Engineer: The target is an N-acetyltransferase domain-containing protein from Nocardiaceae, possibly just one domain of it: MAACHIACWREAYRGLVPDHVLDAFDLDHRAANWERTARKHSGRIVVAESGTTIAGFTHYGPPRDEPAVAERELQALYIRAEWYGSGLARALMDAVLEPDRSCSLWVFEGNPRARAFYAKYGFVPDGTTRAERFATATEIRMVRR

The starting design is a 79-residue minibinder: GIKIKPFPLLQLDLSPEEAAEMVYNLISAGADPARLARFFRLQSQLAEMMIEVEPSEELRRSKASADWLLETAERAARQ

The two are predicted to dock like this:
Amino acid sequence: MAACHIACWREAYRGLVPDHVLDAFDLDHRAANWERTARKHSGRIVVAESGTTIAGFTHYGPPRDEPAVAERELQALYIRAEWYGSGLARALMDAVLEPDRSCSLWVFEGNPRARAFYAKYGFVPDGTTRAERFATATEIRMVRR
Amino acid sequence: GIKIKPFPLLQLDLSPEEAAEMVYNLISAGADPARLARFFRLQSQLAEMMIEVEPSEELRRSKASADWLLETAERAARQ
Repeated sequence: MAACHIACWREAYRGLVPDHVLDAFDLDHRAANWERTARKHSGRIVVAESGTTIAGFTHYGPPRDEPAVAERELQALYIRAEWYGSGLARALMDAVLEPDRSCSLWVFEGNPRARAFYAKYGFVPDGTTRAERFATATEIRMVRR
Repeated sequence: GIKIKPFPLLQLDLSPEEAAEMVYNLISAGADPARLARFFRLQSQLAEMMIEVEPSEELRRSKASADWLLETAERAARQ
């Protein structure tokens, strides 16, 4: 656990701070205490940066469904509204999808634009639905083989 | 322009004092306060966007921690 956590911190800071800072941080007693309070987030997050803001992100990682129906899950694809129709969703998707891994996702049944977007990437409804977590809408699962 | 790159969300649960210690330790080791501020600003924004998608107490603590880290780094960058 601790060794994996330390490696994840090095990955998080890579390219954002000098390497000698990472080395000093790893040897500092305070770094060890700080690691007890921090947690590793699962999966891979890719962001689209516009200046000092995040225009969108995607979260791609282990499936959360039980039982799992795919090797991976697109857990989130979020674009700020001013970037709709800009090609950003495609750029984010292209950055995370692994062509030789199956992938599942959940999307609102009543969102035909999102469903059409995912269909272009080979996602197909698998017949499974669920209530959205606040029970105000239905989500469907789509799977890409 | 738009830059698309990996950006791991750090799961953080820091007091204001712990956040300040972390920032000043990094600066003492040679980190640039302005670059730290930019990094923590992006951490705060990402956590906020993820809260909008799927709220959780872990994300709220990460957001709060990132905000303390950002505040400290911004203050250091102004000096």

Where does it sit?

Analyst: Its N-terminal strand pairs with the target's strand at I45 to E49, and the following loop runs past target W9, A12 and R39 to H41. Its first helix touches target V21 and W34, and its second lies across target I54, F57 and Y78. All structures and binding effects here are computed predictions, not experimental findings.

Engineer: Is I4M with P6Y, both in the binder's strand, a gain or a loss for binding?

Analyst: A predicted loss. M4 keeps isoleucine's contacts with target A48 and A91 and adds V46 and L92. Y6 rests against target R44, where proline only grazed I45 and V46. However, binder Q11 loses its hydrogen bond to target H41. The bulkier pair may unsettle the neighbouring loop, though neither mutation can be blamed alone.

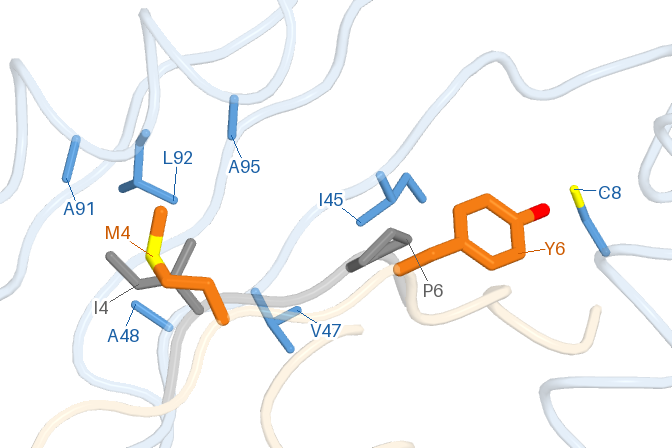
I4M and P6Y near target I45, V47, A48, A91 and L92, with old side chains gray, new ones orange and target residues blue. Each close-up shows one of several predicted models, with close polar atoms joined by dashes; the text counts only contacts that most of the models share.

Engineer: Does L46I with V53Y, in the second helix, affect binding?

Analyst: It isn't predicted to. I46 keeps target V47 but gives up I45 and F57, while Y53 trades target F57 and Y78 for A76. New backbone hydrogen bonds from the binder's loop to target H41 and T37 may offset that. The starting design stays.

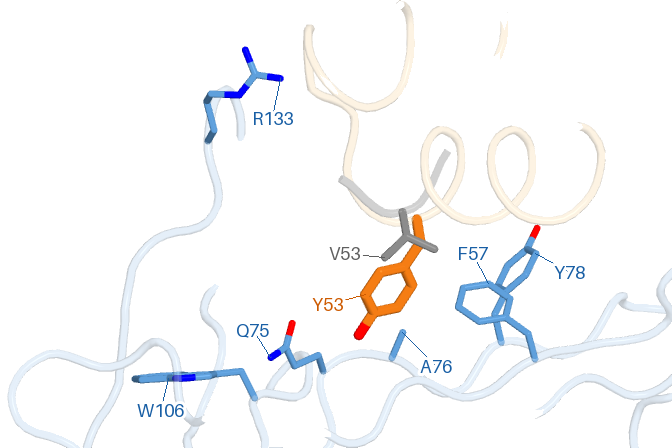
V53Y with target F57, A76 and Y78.

Engineer: With L26M in the first helix and M49Q in the second, does the design bind more tightly or more loosely?

Analyst: More tightly, in the prediction. L26 only brushed target Y13, whereas the longer, flexible methionine reaches H20, V21 and A24. Q49 loses methionine's contacts with target G56 and R80, but still lies against I54, F57 and Y78, and its amide hydrogen-bonds to the backbone of I54. Either could explain the gain. Both carry forward in the best design so far.

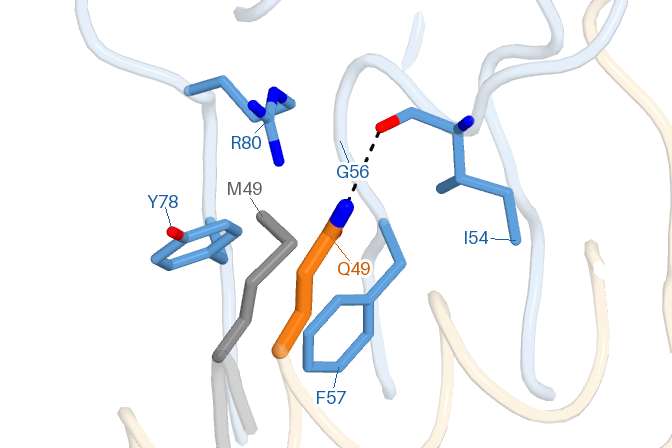
M49Q with target I54, G56, F57, Y78 and R80.

Engineer: Is I2K, near the N-terminus, with M50I, in the second helix, a gain or a loss?

Analyst: A large predicted loss. I2 nestled against target A48, S50 and W83, but lysine hardly reaches W83. I50 keeps target F57 and swaps I45 for V47. The binder shifts, and its K3 loses the backbone hydrogen bond to target E49. A charge on a largely nonpolar patch could loosen the strand, but the branched I50 may contribute too.

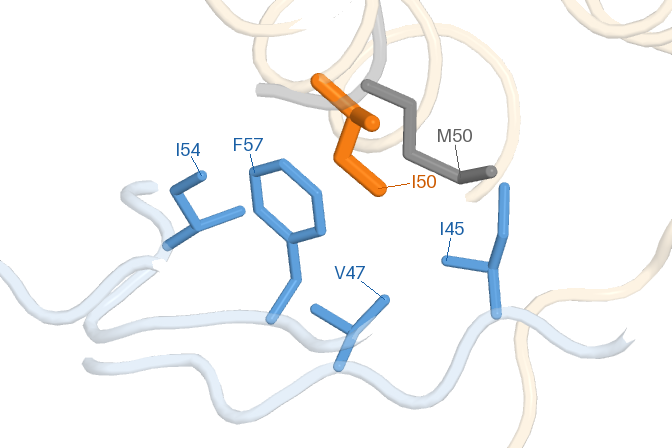
M50I with target I45, V47, I54 and F57.

Engineer: Does L9Y, in the loop after the strand, affect binding?

Analyst: It seems to: predicted binding improves. Leucine made only glancing contact with target T37 and I45, while tyrosine packs against H41 and I45. The binder resettles, bringing its P8 onto target A12 and its L10 onto C4 and A12. The broad ring probably fills space that leucine left open. Y9 joins M26 and Q49 in the best design so far.

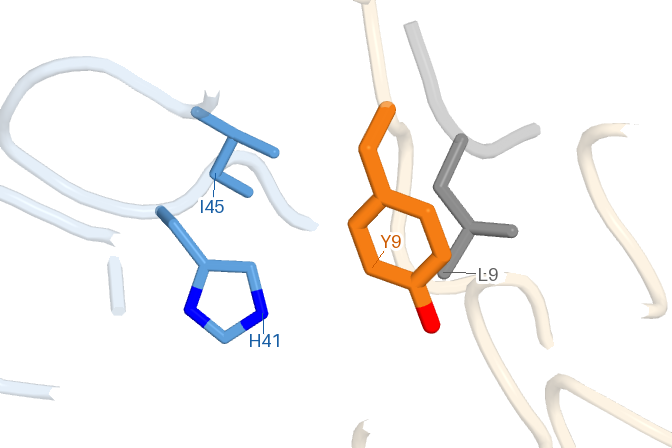
L9Y with target H41 and I45.

Engineer: Is binding tighter or looser with A29G in the first helix and E52F in the second?

Analyst: Looser, by prediction. Glycine loses alanine's contact with target V21, and F52 still touches target Y78 but cannot hydrogen-bond to it as glutamate did. Binder L10 also leaves target C4 and A12. Glycine tends to destabilize helices, which may matter, but this pair doesn't separate the causes.

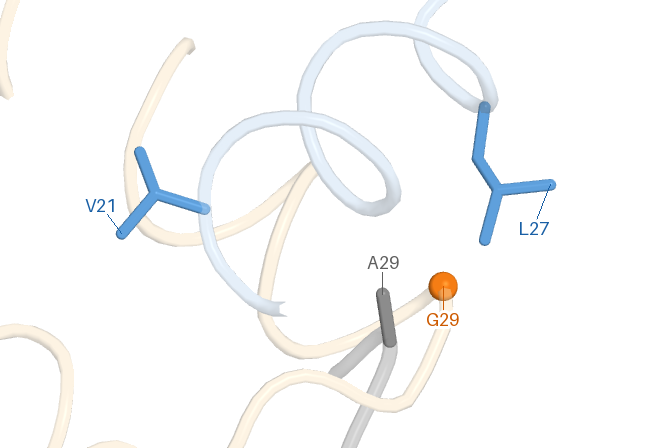
A29G with target V21 and L27.

Engineer: Back in the loop, is Y9T a gain or a loss?

Analyst: A large loss, as modelled. Threonine scarcely reaches target H41 and I45, where the ring lay, and binder L10 slips off target C4 and A12. A new salt bridge from binder E58 to target K40 doesn't make up for it. Position 9 appears to need enough reach to seat the loop.

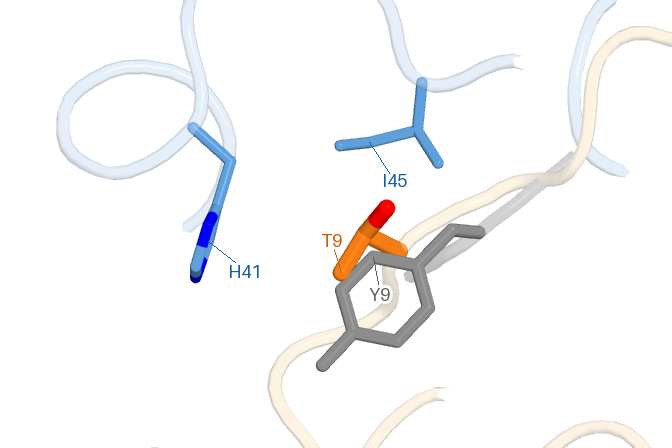
Y9T with target H41 and I45.

Engineer: Does P8T, one residue earlier, affect binding?

Analyst: Yes, predicted binding weakens sharply. Proline sat on target A12, and threonine moves to Y13. Binder L10 loses target C4 and A38, and binder Q11 loses M1. Proline restricts the backbone, so it probably holds the loop in a shape that positions those residues.

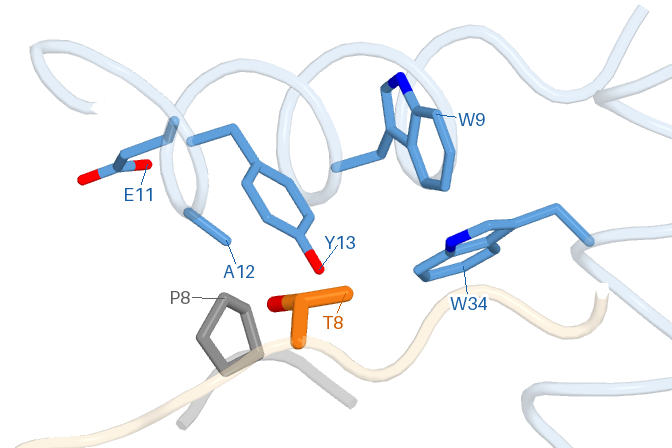
P8T with target W9, A12 and Y13.

Engineer: Does I2W at the N-terminal end, with Y9H in the loop, bind more tightly or more loosely than the best design so far?

Analyst: More loosely, the prediction says. W2 gives up target S50, keeps A48 and W83, and spreads onto S86, G87, L88 and A91. H9 retains tyrosine's partners, target H41 and I45, yet binder L10 loses C4 and A38. The smaller, more polar ring may support the loop less well, or tryptophan may displace the strand.

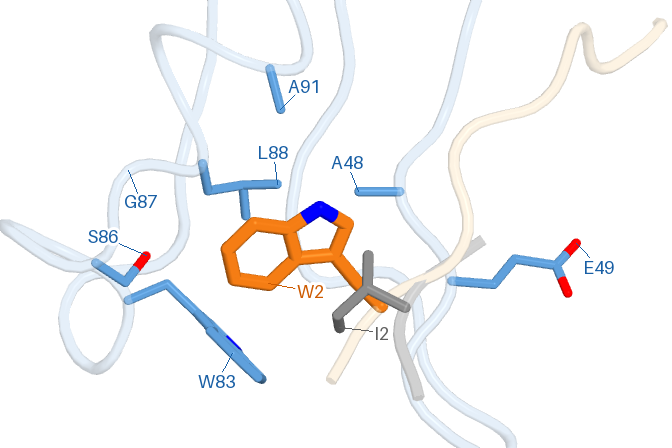
I2W with target A48, W83, L88 and A91.

Engineer: Is K3N with I4W, in the strand, a gain or a loss?

Analyst: A large computed loss. N3 preserves the backbone hydrogen bond to target E49. W4 touches target A48 and A91 but loses isoleucine's contact with L92, and binder Q11 and L12 lose their hold on target H41 and W9, respectively. Tryptophan may be too large here, although removing lysine's charge beside the target's glutamate could also count.

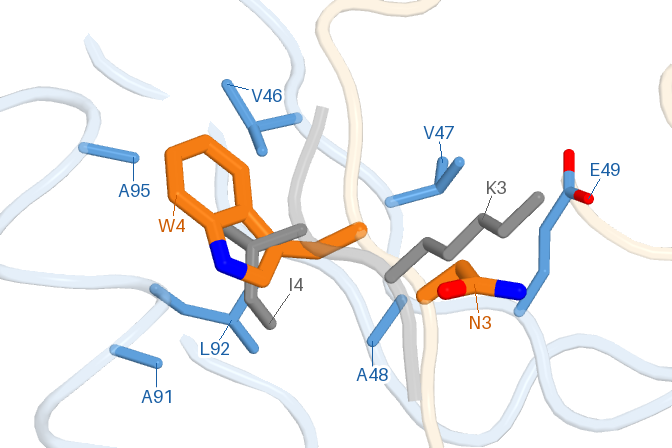
I4W and K3N with target A48, E49, A91 and L92.

Engineer: Does E18H in the first helix, with F40E in the second, affect binding?

Analyst: Predicted binding weakens greatly, and no reliable pose emerges, so the new contacts are unknown. E18 formed a salt bridge with target R36, which histidine cannot reproduce. F40 hardly touched target Y13, so it may matter more to the binder's own fold, where a charge could be disruptive. Both explanations are tentative.

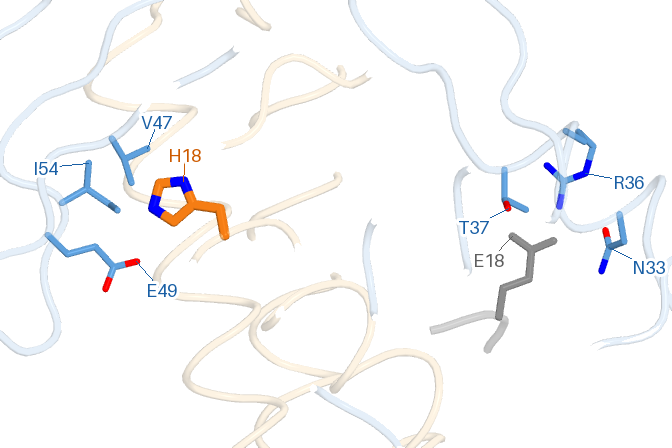
E18H, laid onto the earlier design's pose, with target N33, R36 and T37.

Engineer: Is binding tighter or looser with I4V alone in the strand?

Analyst: It is predicted to be looser. Valine touches the same target residues, A48, A91 and L92, so its own contacts don't explain the result. Farther along, binder L10 loses target C4, and binder Q11 loses M1 and its hydrogen bond to H41. Isoleucine's extra carbon may help set how the strand and loop lie.

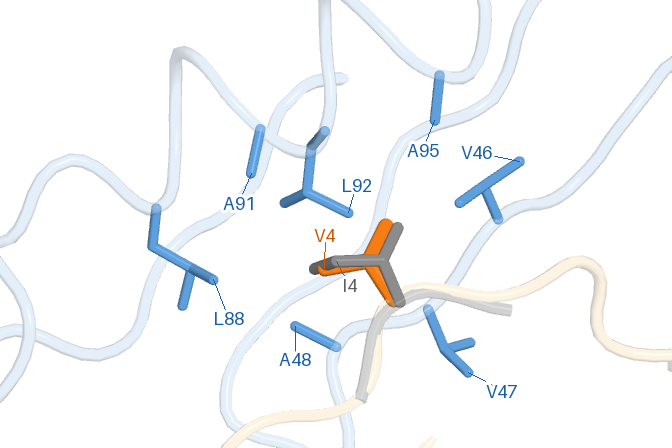
I4V with target A48, A91 and L92.

Engineer: Is L10K, in the loop, a gain or a loss?

Analyst: A large predicted loss. Leucine fitted among target C4, W9, A12 and A38, and lysine keeps only A12. Binder Q11 also comes off target M1. That pocket is nonpolar, so it likely offers nothing to compensate for burying a charge.

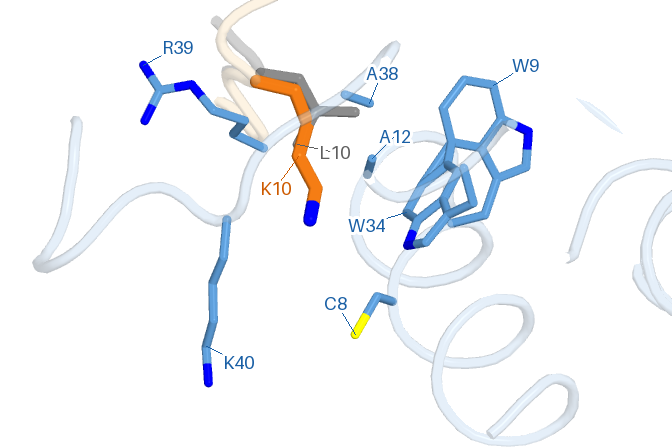
L10K with target W9, A12 and A38.

Engineer: Does I4A in the strand, with Q11A in the loop, affect binding?

Analyst: Yes, modelled binding falls steeply. A4 keeps only target L92. Q11 touched target M1 and R39, paired with the backbone of R39 and hydrogen-bonded to H41, whereas A11 just touches T37. The whole binder shifts. Trimming both side chains probably removes support from strand and loop together, in unknown shares.

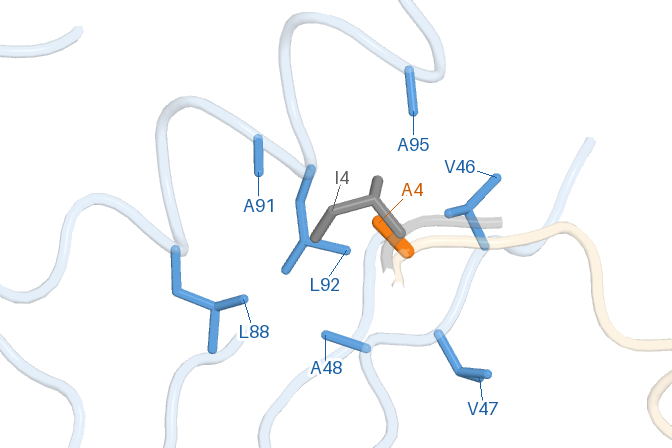
I4A with target A48, A91 and L92.

Engineer: Does P8I, in the loop, make binding tighter or looser?

Analyst: Looser, as computed. Isoleucine leaves target A12 for Y13, L16 and V17, while binder L10 loses target C4, W9 and A12. It fares less badly than threonine, perhaps because of those hydrophobic contacts, but both results suggest that proline's value lies in shaping the loop.

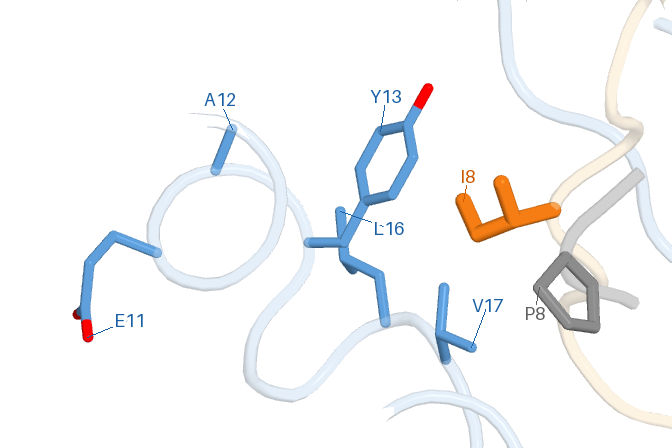
P8I with target A12, Y13, L16 and V17.

Engineer: Is R41Q, in the second helix, a gain or a loss?

Analyst: Seemingly neither; the prediction is a wash. Arginine and glutamine both only skim target T52, so the charge appears to add little at this edge of the interface. R41 stays.

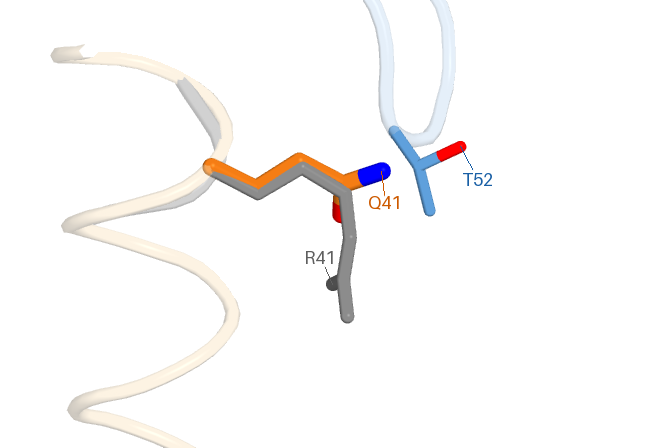
R41Q with target T52.

Engineer: Does R41L with E52A, both in that helix, affect binding?

Analyst: Not appreciably, in the prediction, so neither is kept. L41 remains marginal at target T52. A52 still touches target Y78 without glutamate's hydrogen bond, so that bond looks dispensable. The loss with A29G and E52F therefore more likely came from the glycine or phenylalanine's bulk.

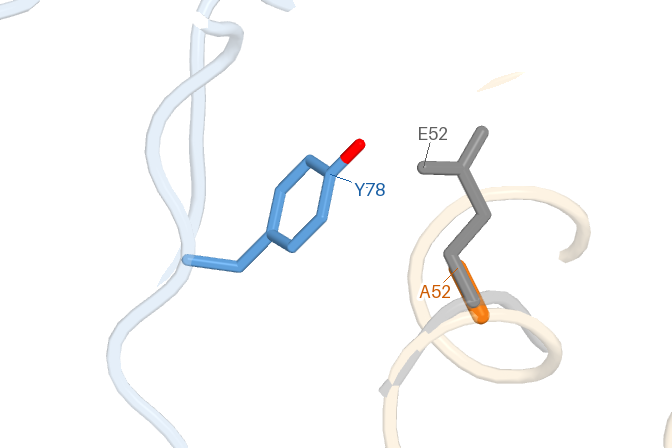
E52A with target Y78.

Engineer: Is binding tighter or looser with V53L, at the end of the second helix?

Analyst: Neither; it is expected to bind about as well. Leucine keeps target Y78 and exchanges F57 for A76. Binder Q49 gains target R80, while binder E54 loses its salt bridge to target R64. Together with the tyrosine result, this suggests room for different side chains. V53 stays.

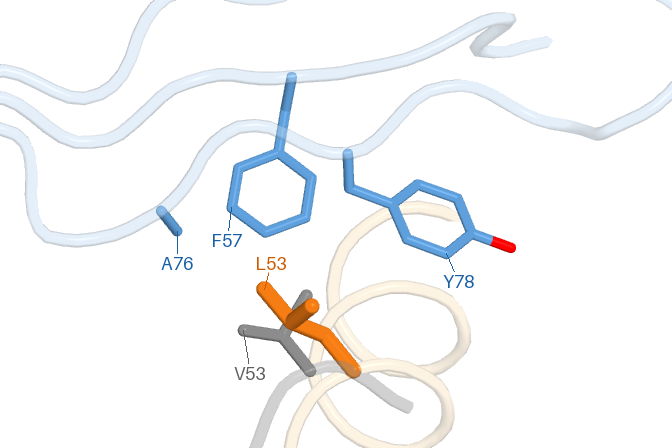
V53L with target F57, A76 and Y78.

Engineer: Which design is best overall?

Analyst: The one carrying L9Y, L26M and M49Q, which has a confidently modelled interface and is predicted to bind far better than the start: GIKIKPFPYLQLDLSPEEAAEMVYNMISAGADPARLARFFRLQSQLAEQMIEVEPSEELRRSKASADWLLETAERAARQ

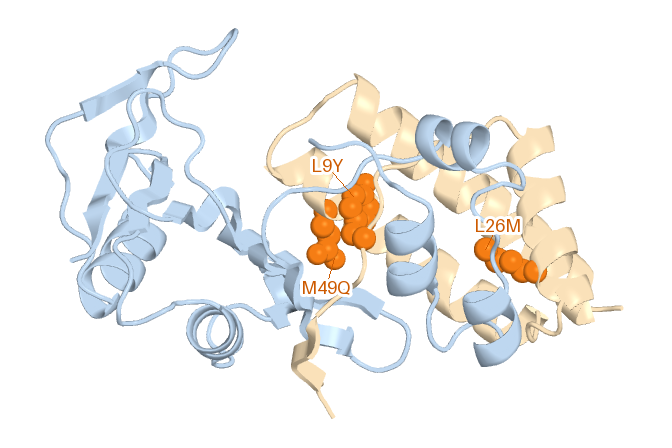
The final complex, with the target pale blue, the binder pale orange and the side chains of L9Y, L26M and M49Q as orange spheres.

Engineer: So what does this target want from a binder?

Analyst: The predictions favor a strand paired along target I45 to E49, with isoleucine at binder position 4 against target A48, A91 and L92. The loop is especially sensitive. It does best with a rigid proline at 8, a tyrosine at 9 over target H41 and I45, and a leucine at 10 in the nonpolar pocket by target W9. Many weaker designs lose the contact between binder L10 and target C4.

On the helices, the predictions favor methionine at 26, finally resting on target Y13 and V17, and glutamine at 49, bonded to the backbone of target I54, though only as a pair. Binder I2, Q11, E18, F40 and M50 are worth keeping, with the caution that each changed only alongside another mutation. Positions 41 and 53 look tolerant, and 52 accepts alanine.

The changes to avoid are a charge at 10 and probably at 2, a small side chain at 9, a replacement for proline 8, and a resized side chain at 4. Extra contacts at one position are no sure gain if the loop slips out of place.